Scientist: What holds the starting design, an 84-residue minibinder, against dihydrofolate reductase from Treponema sp.?

Target: MKKVFLIAAYAHNHVIGSNGSIPWNIPGEQSRFRKLTTGNVVIMGRKTFDEIFQKLKKPLPGRINIIISKTKTYSDIDCYTFSTLKEAVDFSIKEFPEKNIFISGGESLYKEGISLAEKLFLTEIDLDVEGDVFFPKFCENDYEKIIEEEFTKPVSYRYLTYTRLS

Starting design: DEPFDYVFIEARTTDDSGDPLYVMVEVWRNDDDPSLYNQLVEAFNEDTGEQVSETVYILSSLSEVLEKLREQFGDFVITDISRQ

In silico complex, binder last:
Amino acid sequence: MKKVFLIAAYAHNHVIGSNGSIPWNIPGEQSRFRKLTTGNVVIMGRKTFDEIFQKLKKPLPGRINIIISKTKTYSDIDCYTFSTLKEAVDFSIKEFPEKNIFISGGESLYKEGISLAEKLFLTEIDLDVEGDVFFPKFCENDYEKIIEEEFTKPVSYRYLTYTRLS
Amino acid sequence: DEPFDYVFIEARTTDDSGDPLYVMVEVWRNDDDPSLYNQLVEAFNEDTGEQVSETVYILSSLSEVLEKLREQFGDFVITDISRQ
Repeated sequence: MKKVFLIAAYAHNHVIGSNGSIPWNIPGEQSRFRKLTTGNVVIMGRKTFDEIFQKLKKPLPGRINIIISKTKTYSDIDCYTFSTLKEAVDFSIKEFPEKNIFISGGESLYKEGISLAEKLFLTEIDLDVEGDVFFPKFCENDYEKIIEEEFTKPVSYRYLTYTRLS
Repeated sequence: DEPFDYVFIEARTTDDSGDPLYVMVEVWRNDDDPSLYNQLVEAFNEDTGEQVSETVYILSSLSEVLEKLREQFGDFVITDISRQ
């Protein structure tokens, strides 16, 4: 009934972040995130949420924002906070049964969430970048892989959908 | 008009020099005055990824969304709309 998905973008060498930031600027990838997640639940780690909040001064508009943090809560902000990913997913299924659920990072949530997700919406970027945060390796043979679109500007990148085999 | 919480618009155009622009537009209700809307417009050089502008509007009606885009960019093509 409710679908649990994972959404991520990573460099060719699997880097997803460097010193708390994303080391590339690809507007199409930003747009894809908005197109897929609008109207749905987005679960993210505290660092990821804090980067968004720093830019927007508010949670992602048009989504149900759920933050995973063991130590921080957010007063006077339109979001939900849980200490574990399992609690957040269980809450989302119960409270928003008609909505999709997107696990959207950082590294620890990807590591934990990839086994829960029925689909992985991934963006692979043809850059080798220095970084300290990585998208986890996973067994691709457990999935049907589809290349949805490919682009060459501003750098080469592509949208991939991995659907878990039953 | 149905109530909405958020609209995302993707568009493409060119600047005065003929460079391709990728435009992202977000519209949501103002937190302090729900009769008003916030509009954030970000434009990027599509070839380089460089952000070339970031503009915020406060709108009194939704009819102004496209009007502001025409004022800023002239002709443009909407390539996607997502709505909450």

Colleague: All the structures and binding outcomes here are computed, not measured. The binder lays its strands across a target helix and the neighbouring loops. Binder residues F8, E10, Y22, M24, E26 and F44 meet the helix between target P27 and K35, while binder Y6 and W28 rest against the loop around target P61. The binder's acidic E10, E26, D31 and D47 pair with the target's K35, R34, K58 and K153, respectively.

Scientist: Suppose someone swaps S82I into the binder. Would that be an upgrade for binding?

Colleague: Yes, a predicted upgrade. Serine on the fifth strand touches target T38, and isoleucine reaches target K35 as well. Its branched hydrocarbon probably suits the threonine's methyl group and the lysine's carbon chain. This design becomes the parent sequence, on which further replacements are made.

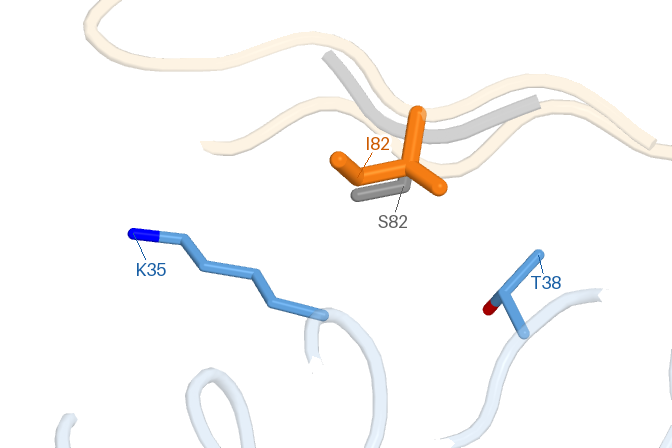
S82I beside target K35 and T38, with the old side chain gray, the new one orange and target residues blue. These views use one predicted model apiece and draw its polar contacts as dashes; the text counts only contacts that most of the models share.

Scientist: Does M24L tighten or loosen the modelled complex?

Colleague: It tightens the modelled complex. On the second strand, methionine lies against target Q30 and S31, whereas leucine here meets only S31. The contacts don't explain the gain, though a less flexible side chain may cost less to hold in place. M24L joins the parent sequence.

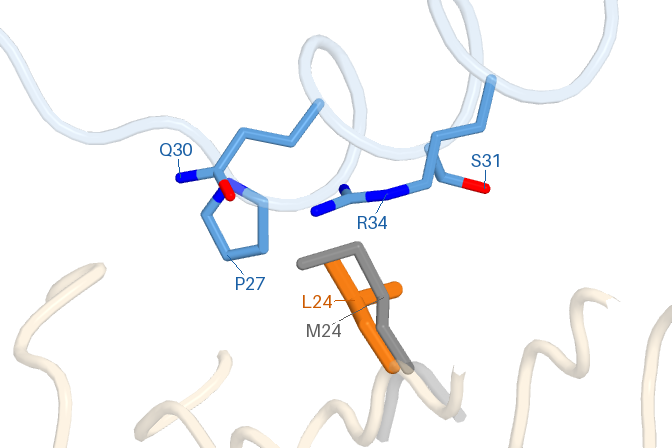
M24L with target P27, Q30, S31 and R34.

Scientist: Does predicted binding rise after Y6R?

Colleague: No, it falls sharply. The first-strand tyrosine nestles against target T38, P61 and G62 and hydrogen-bonds to R63. With arginine, the binder cannot be placed reliably. Losing the ring and bringing a positive charge near target R63 may both hurt, and Y6 stays.

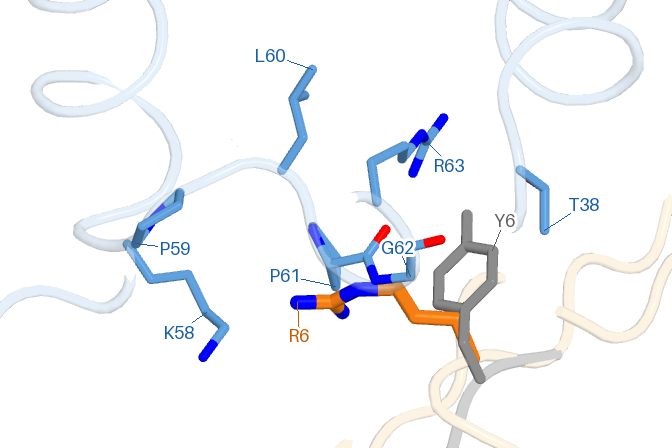
Y6R laid onto the earlier design's pose, near target T38, P61, G62 and R63.

Scientist: Would swapping in F44L be an upgrade?

Colleague: No, a predicted downgrade. Phenylalanine on the third strand covers target N25 and P27, but leucine keeps only P27, and binder Q84 also loses touch with target G39. The broad ring seems to cover this patch better, so the parent sequence keeps it.

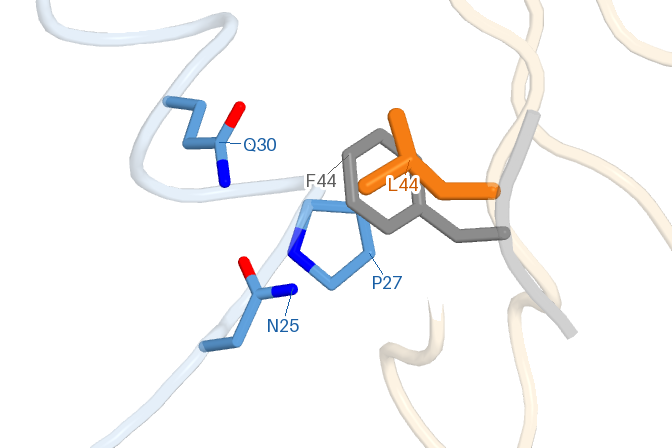
F44L with target N25, P27 and Q30.

Scientist: Do E26I and E42T together tighten or loosen the complex?

Colleague: They loosen the modelled complex greatly. In the parent sequence, E26 on the second strand forms salt bridges with target R34 and R63, and E42 on the third also pairs with R34. Without these acids, no dependable pose emerges. Leaving the arginines without partners is a plausible cause, but neither replacement can be blamed alone. Both are dropped.

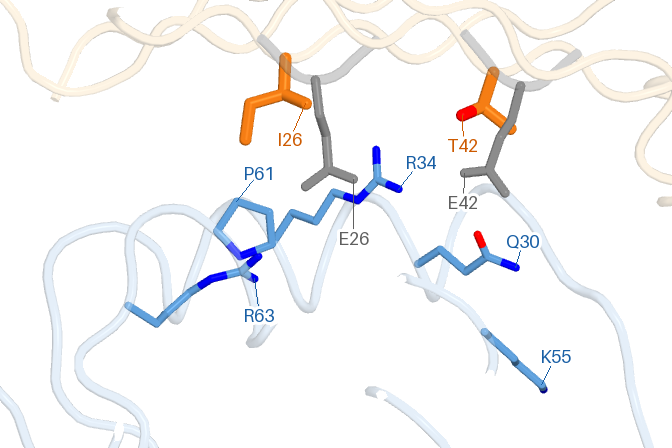
E26I and E42T with target R34, K55 and R63.

Scientist: Is binding expected to rise after L24Y?

Colleague: No, it drops steeply. Tyrosine keeps leucine's contact with target S31, and also touches target P27 and hydrogen-bonds to its backbone. Meanwhile, binder Y22 loses its hold on target P27 and G28. The bulky ring may crowd out its neighbour, costing more than the hydrogen bond returns. L24 remains.

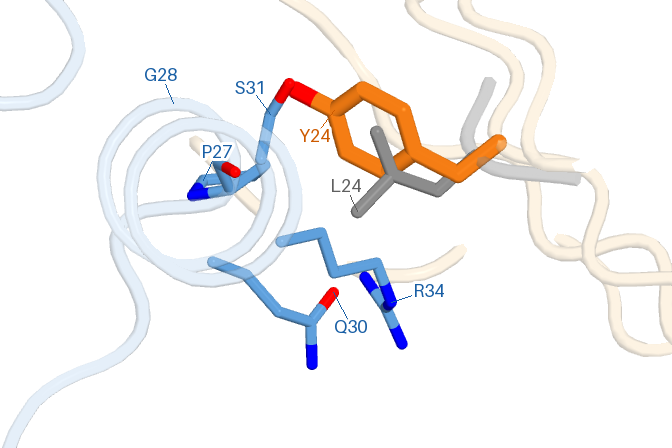
L24Y with target P27, G28 and S31.

Scientist: Suppose D47W goes in. Is that an upgrade?

Colleague: No, a large predicted downgrade. This loop aspartate forms a salt bridge with target K153, and with tryptophan the binder's placement becomes uncertain. A big neutral ring cannot replace the charge pairing and may also be hard to accommodate. The parent sequence keeps D47.

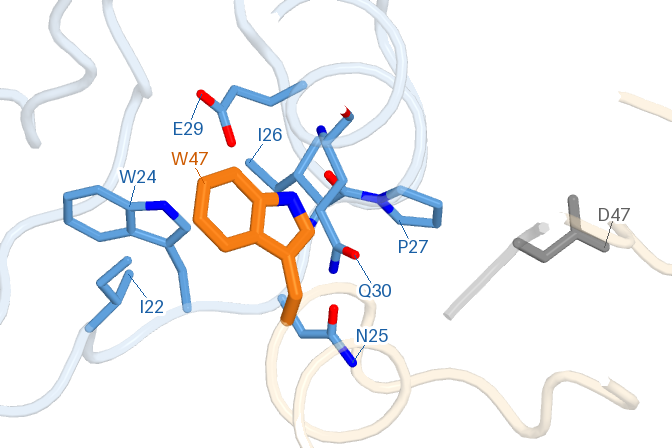
D47W laid onto the earlier design's pose, near target W24, N25, P27 and Q30.

Scientist: Does Q84M make the complex tighter or looser?

Colleague: Neither; predicted binding is about the same. At the end of the fifth strand, glutamine touches target G39, while methionine spreads over T38, G39 and G62. The wider contact brings no clear benefit, perhaps because a terminal residue is mobile. The replacement is not carried forward.

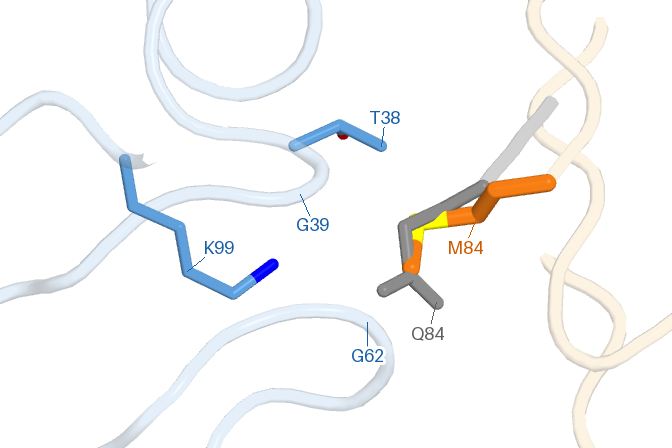
Q84M with target T38, G39 and G62.

Scientist: Does computed binding rise with F8Q and D31Y together?

Colleague: No, it falls a long way. Binder F8, on the first strand, lies across target S31, R34 and K35, and binder D31, in a loop, pairs with target K58. The new design has no trustworthy pose. It gives up both a hydrophobic surface and a charge, and their effects cannot be separated. Neither replacement is kept.

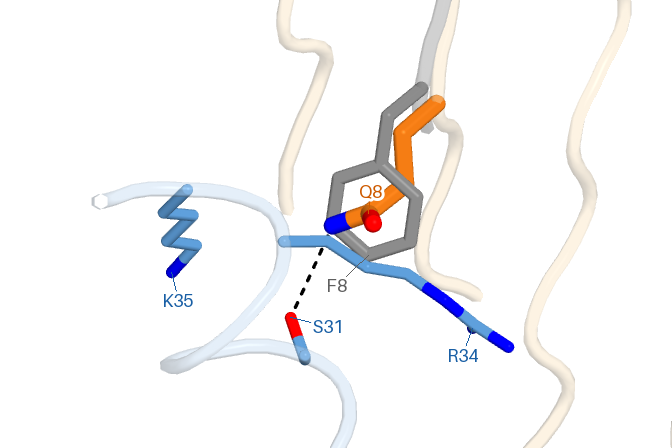
F8Q with target S31, R34 and K35.

Scientist: Would T48F be an upgrade for binding?

Colleague: No, the prediction is a severe downgrade. The loop threonine only grazes target P154, yet with phenylalanine the binder finds no convincing position. So slight a contact doesn't explain the loss, though the loop may lack room for a ring. T48 stays.

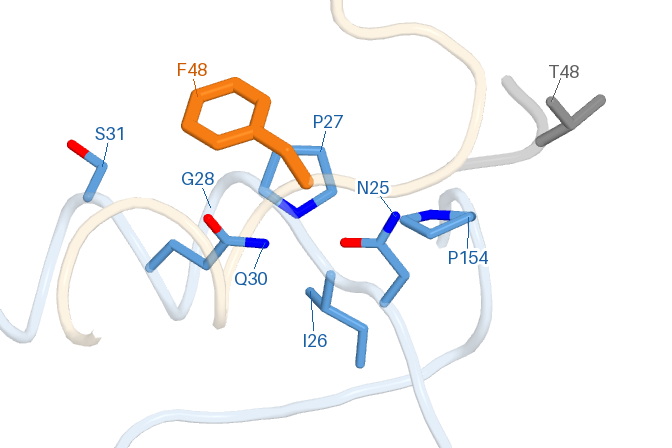
T48F laid onto the earlier design's pose, near target N25, P27, G28 and P154.

Scientist: Does E26D tighten or loosen the computed complex?

Colleague: It tightens the computed complex greatly. Glutamate bridges to target R34 and R63, while aspartate keeps the packing and salt bridge with R34 alone. The contacts do not account for the gain. Possibly an acid shorter by one carbon meets R34 with less strain. E26D enters the parent sequence.

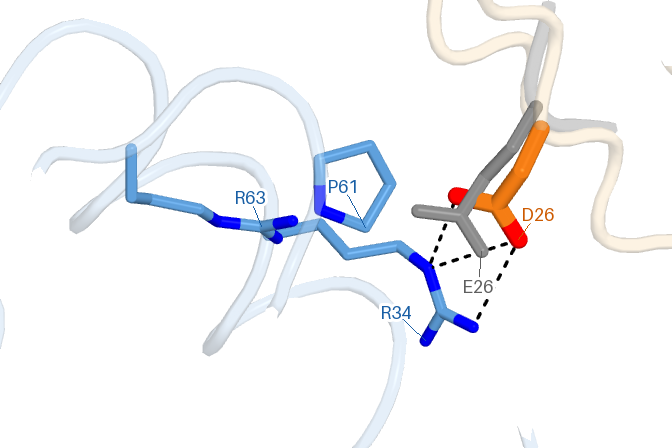
E26D with target R34, P61 and R63.

Scientist: Does predicted binding rise after Y22M with Q84N?

Colleague: No, it stays roughly flat. Methionine on the second strand covers target P27 and G28, as tyrosine does. The shorter asparagine keeps target G62 but gives up G39, and binder L24 loses a contact with target Q30 that it makes in the current parent sequence. The replacements could be neutral or could offset each other, and the pair is set aside.

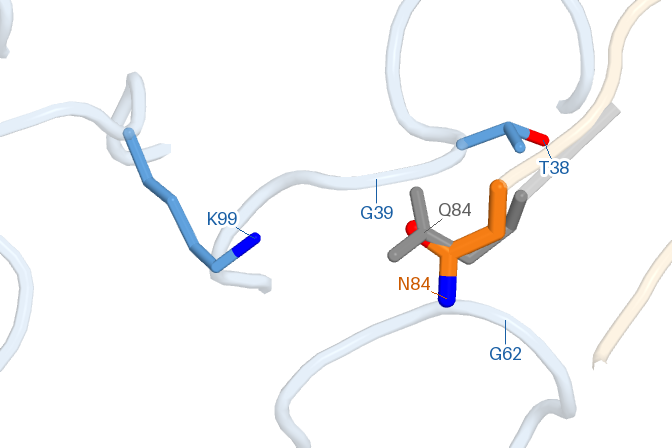
Q84N with target T38, G39 and G62.

Scientist: Suppose someone swaps in R29E. Is that an upgrade?

Colleague: No, more of a wash in the prediction. Either side chain at this second-strand position only brushes target K58, and binder Q84 loses its contacts with target G39 and G62. An acid might seem suited to a lysine, but it is probably too distant to matter. R29 remains.

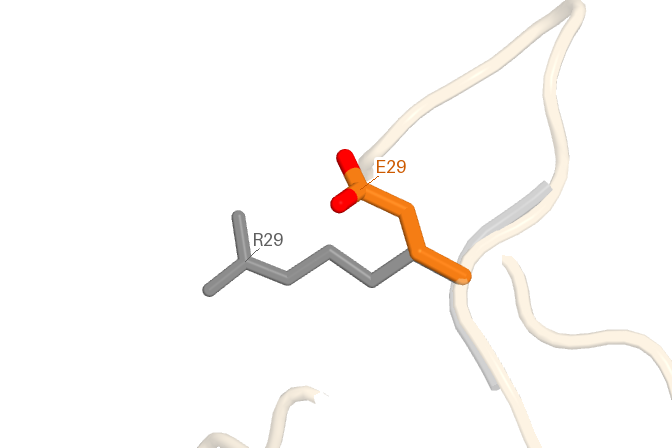
R29E, with no target residue close enough to be drawn.

Scientist: Does W28R tighten or loosen the complex?

Colleague: It loosens the modelled complex considerably. The second-strand tryptophan rests on target K58 and P61. With arginine the binder adopts a different pose, in which R28 meets target F151 and hydrogen-bonds to Y157 and the backbone of K153. The indole probably helps anchor the original arrangement, where a positive charge would sit poorly beside target K58. W28 is retained.

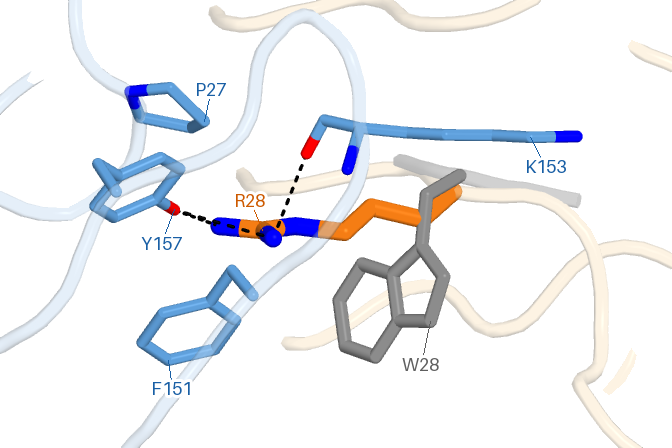
W28R with the old binder laid onto the new pose, near target F151, K153 and Y157.

Scientist: Is binding predicted to rise after Y22M with L59V?

Colleague: Yes, it rises. Methionine again keeps the contacts with target P27 and G28, while binder position 59, on the fourth strand, has no lasting contact with the target before or after. Binder Q84 trades target G62 for T38, and binder L24 loses target Q30. These shifts offer no clear explanation. Valine might act through the binder's own packing, but neither replacement appears alone, so the credit goes to the pair. Both are kept.

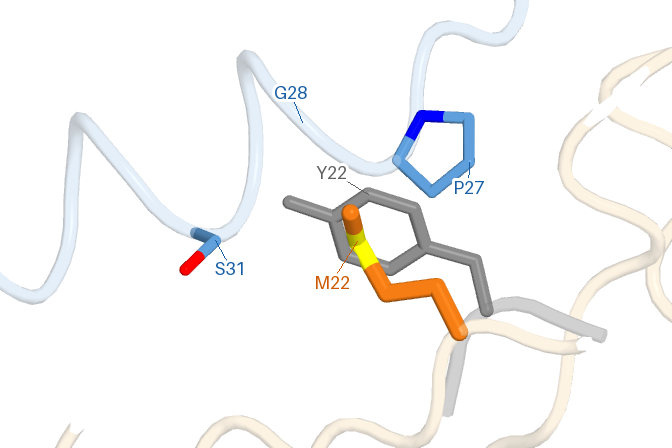
Y22M with target P27, G28 and S31.

Scientist: Which design ranks highest overall?

Colleague: The one carrying Y22M, M24L, E26D, L59V and S82I. It is predicted to bind far better than the start, and its interface is modelled with confidence.

Final design: DEPFDYVFIEARTTDDSGDPLMVLVDVWRNDDDPSLYNQLVEAFNEDTGEQVSETVYIVSSLSEVLEKLREQFGDFVITDIIRQ

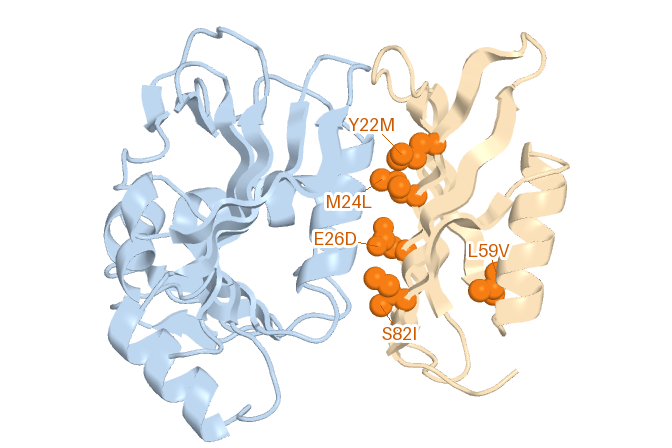
The whole final complex, with the target pale blue, the binder pale orange and side chains that differ from the start as orange spheres.

Scientist: What does this target want from a binder?

Colleague: The predictions favor aromatic packing supported by acidic side chains. Binder Y6 and W28 cover the region around target P61, and binder F44 covers target P27. Binder F8 lies along the helix, though its evidence comes from a paired replacement. Compact hydrophobic residues suit two other binder sites, with leucine preferred to methionine or tyrosine at 24, and isoleucine to serine at 82.

For the target's basic residues, the predictions favor a short acid at binder position 26 facing R34, and aspartate at 47 facing K153. Binder E10, D31, E42 and D80 add salt bridges whose individual worth is unknown. Binder positions 22, 29 and 84 appear more tolerant.

The predictions argue against arginine in place of the binder's rings at 6 or 28, against stripping out paired acids, and against bulky rings at 24, 47 or 48. They seem to favor side chains that fit over those that simply touch more of the target.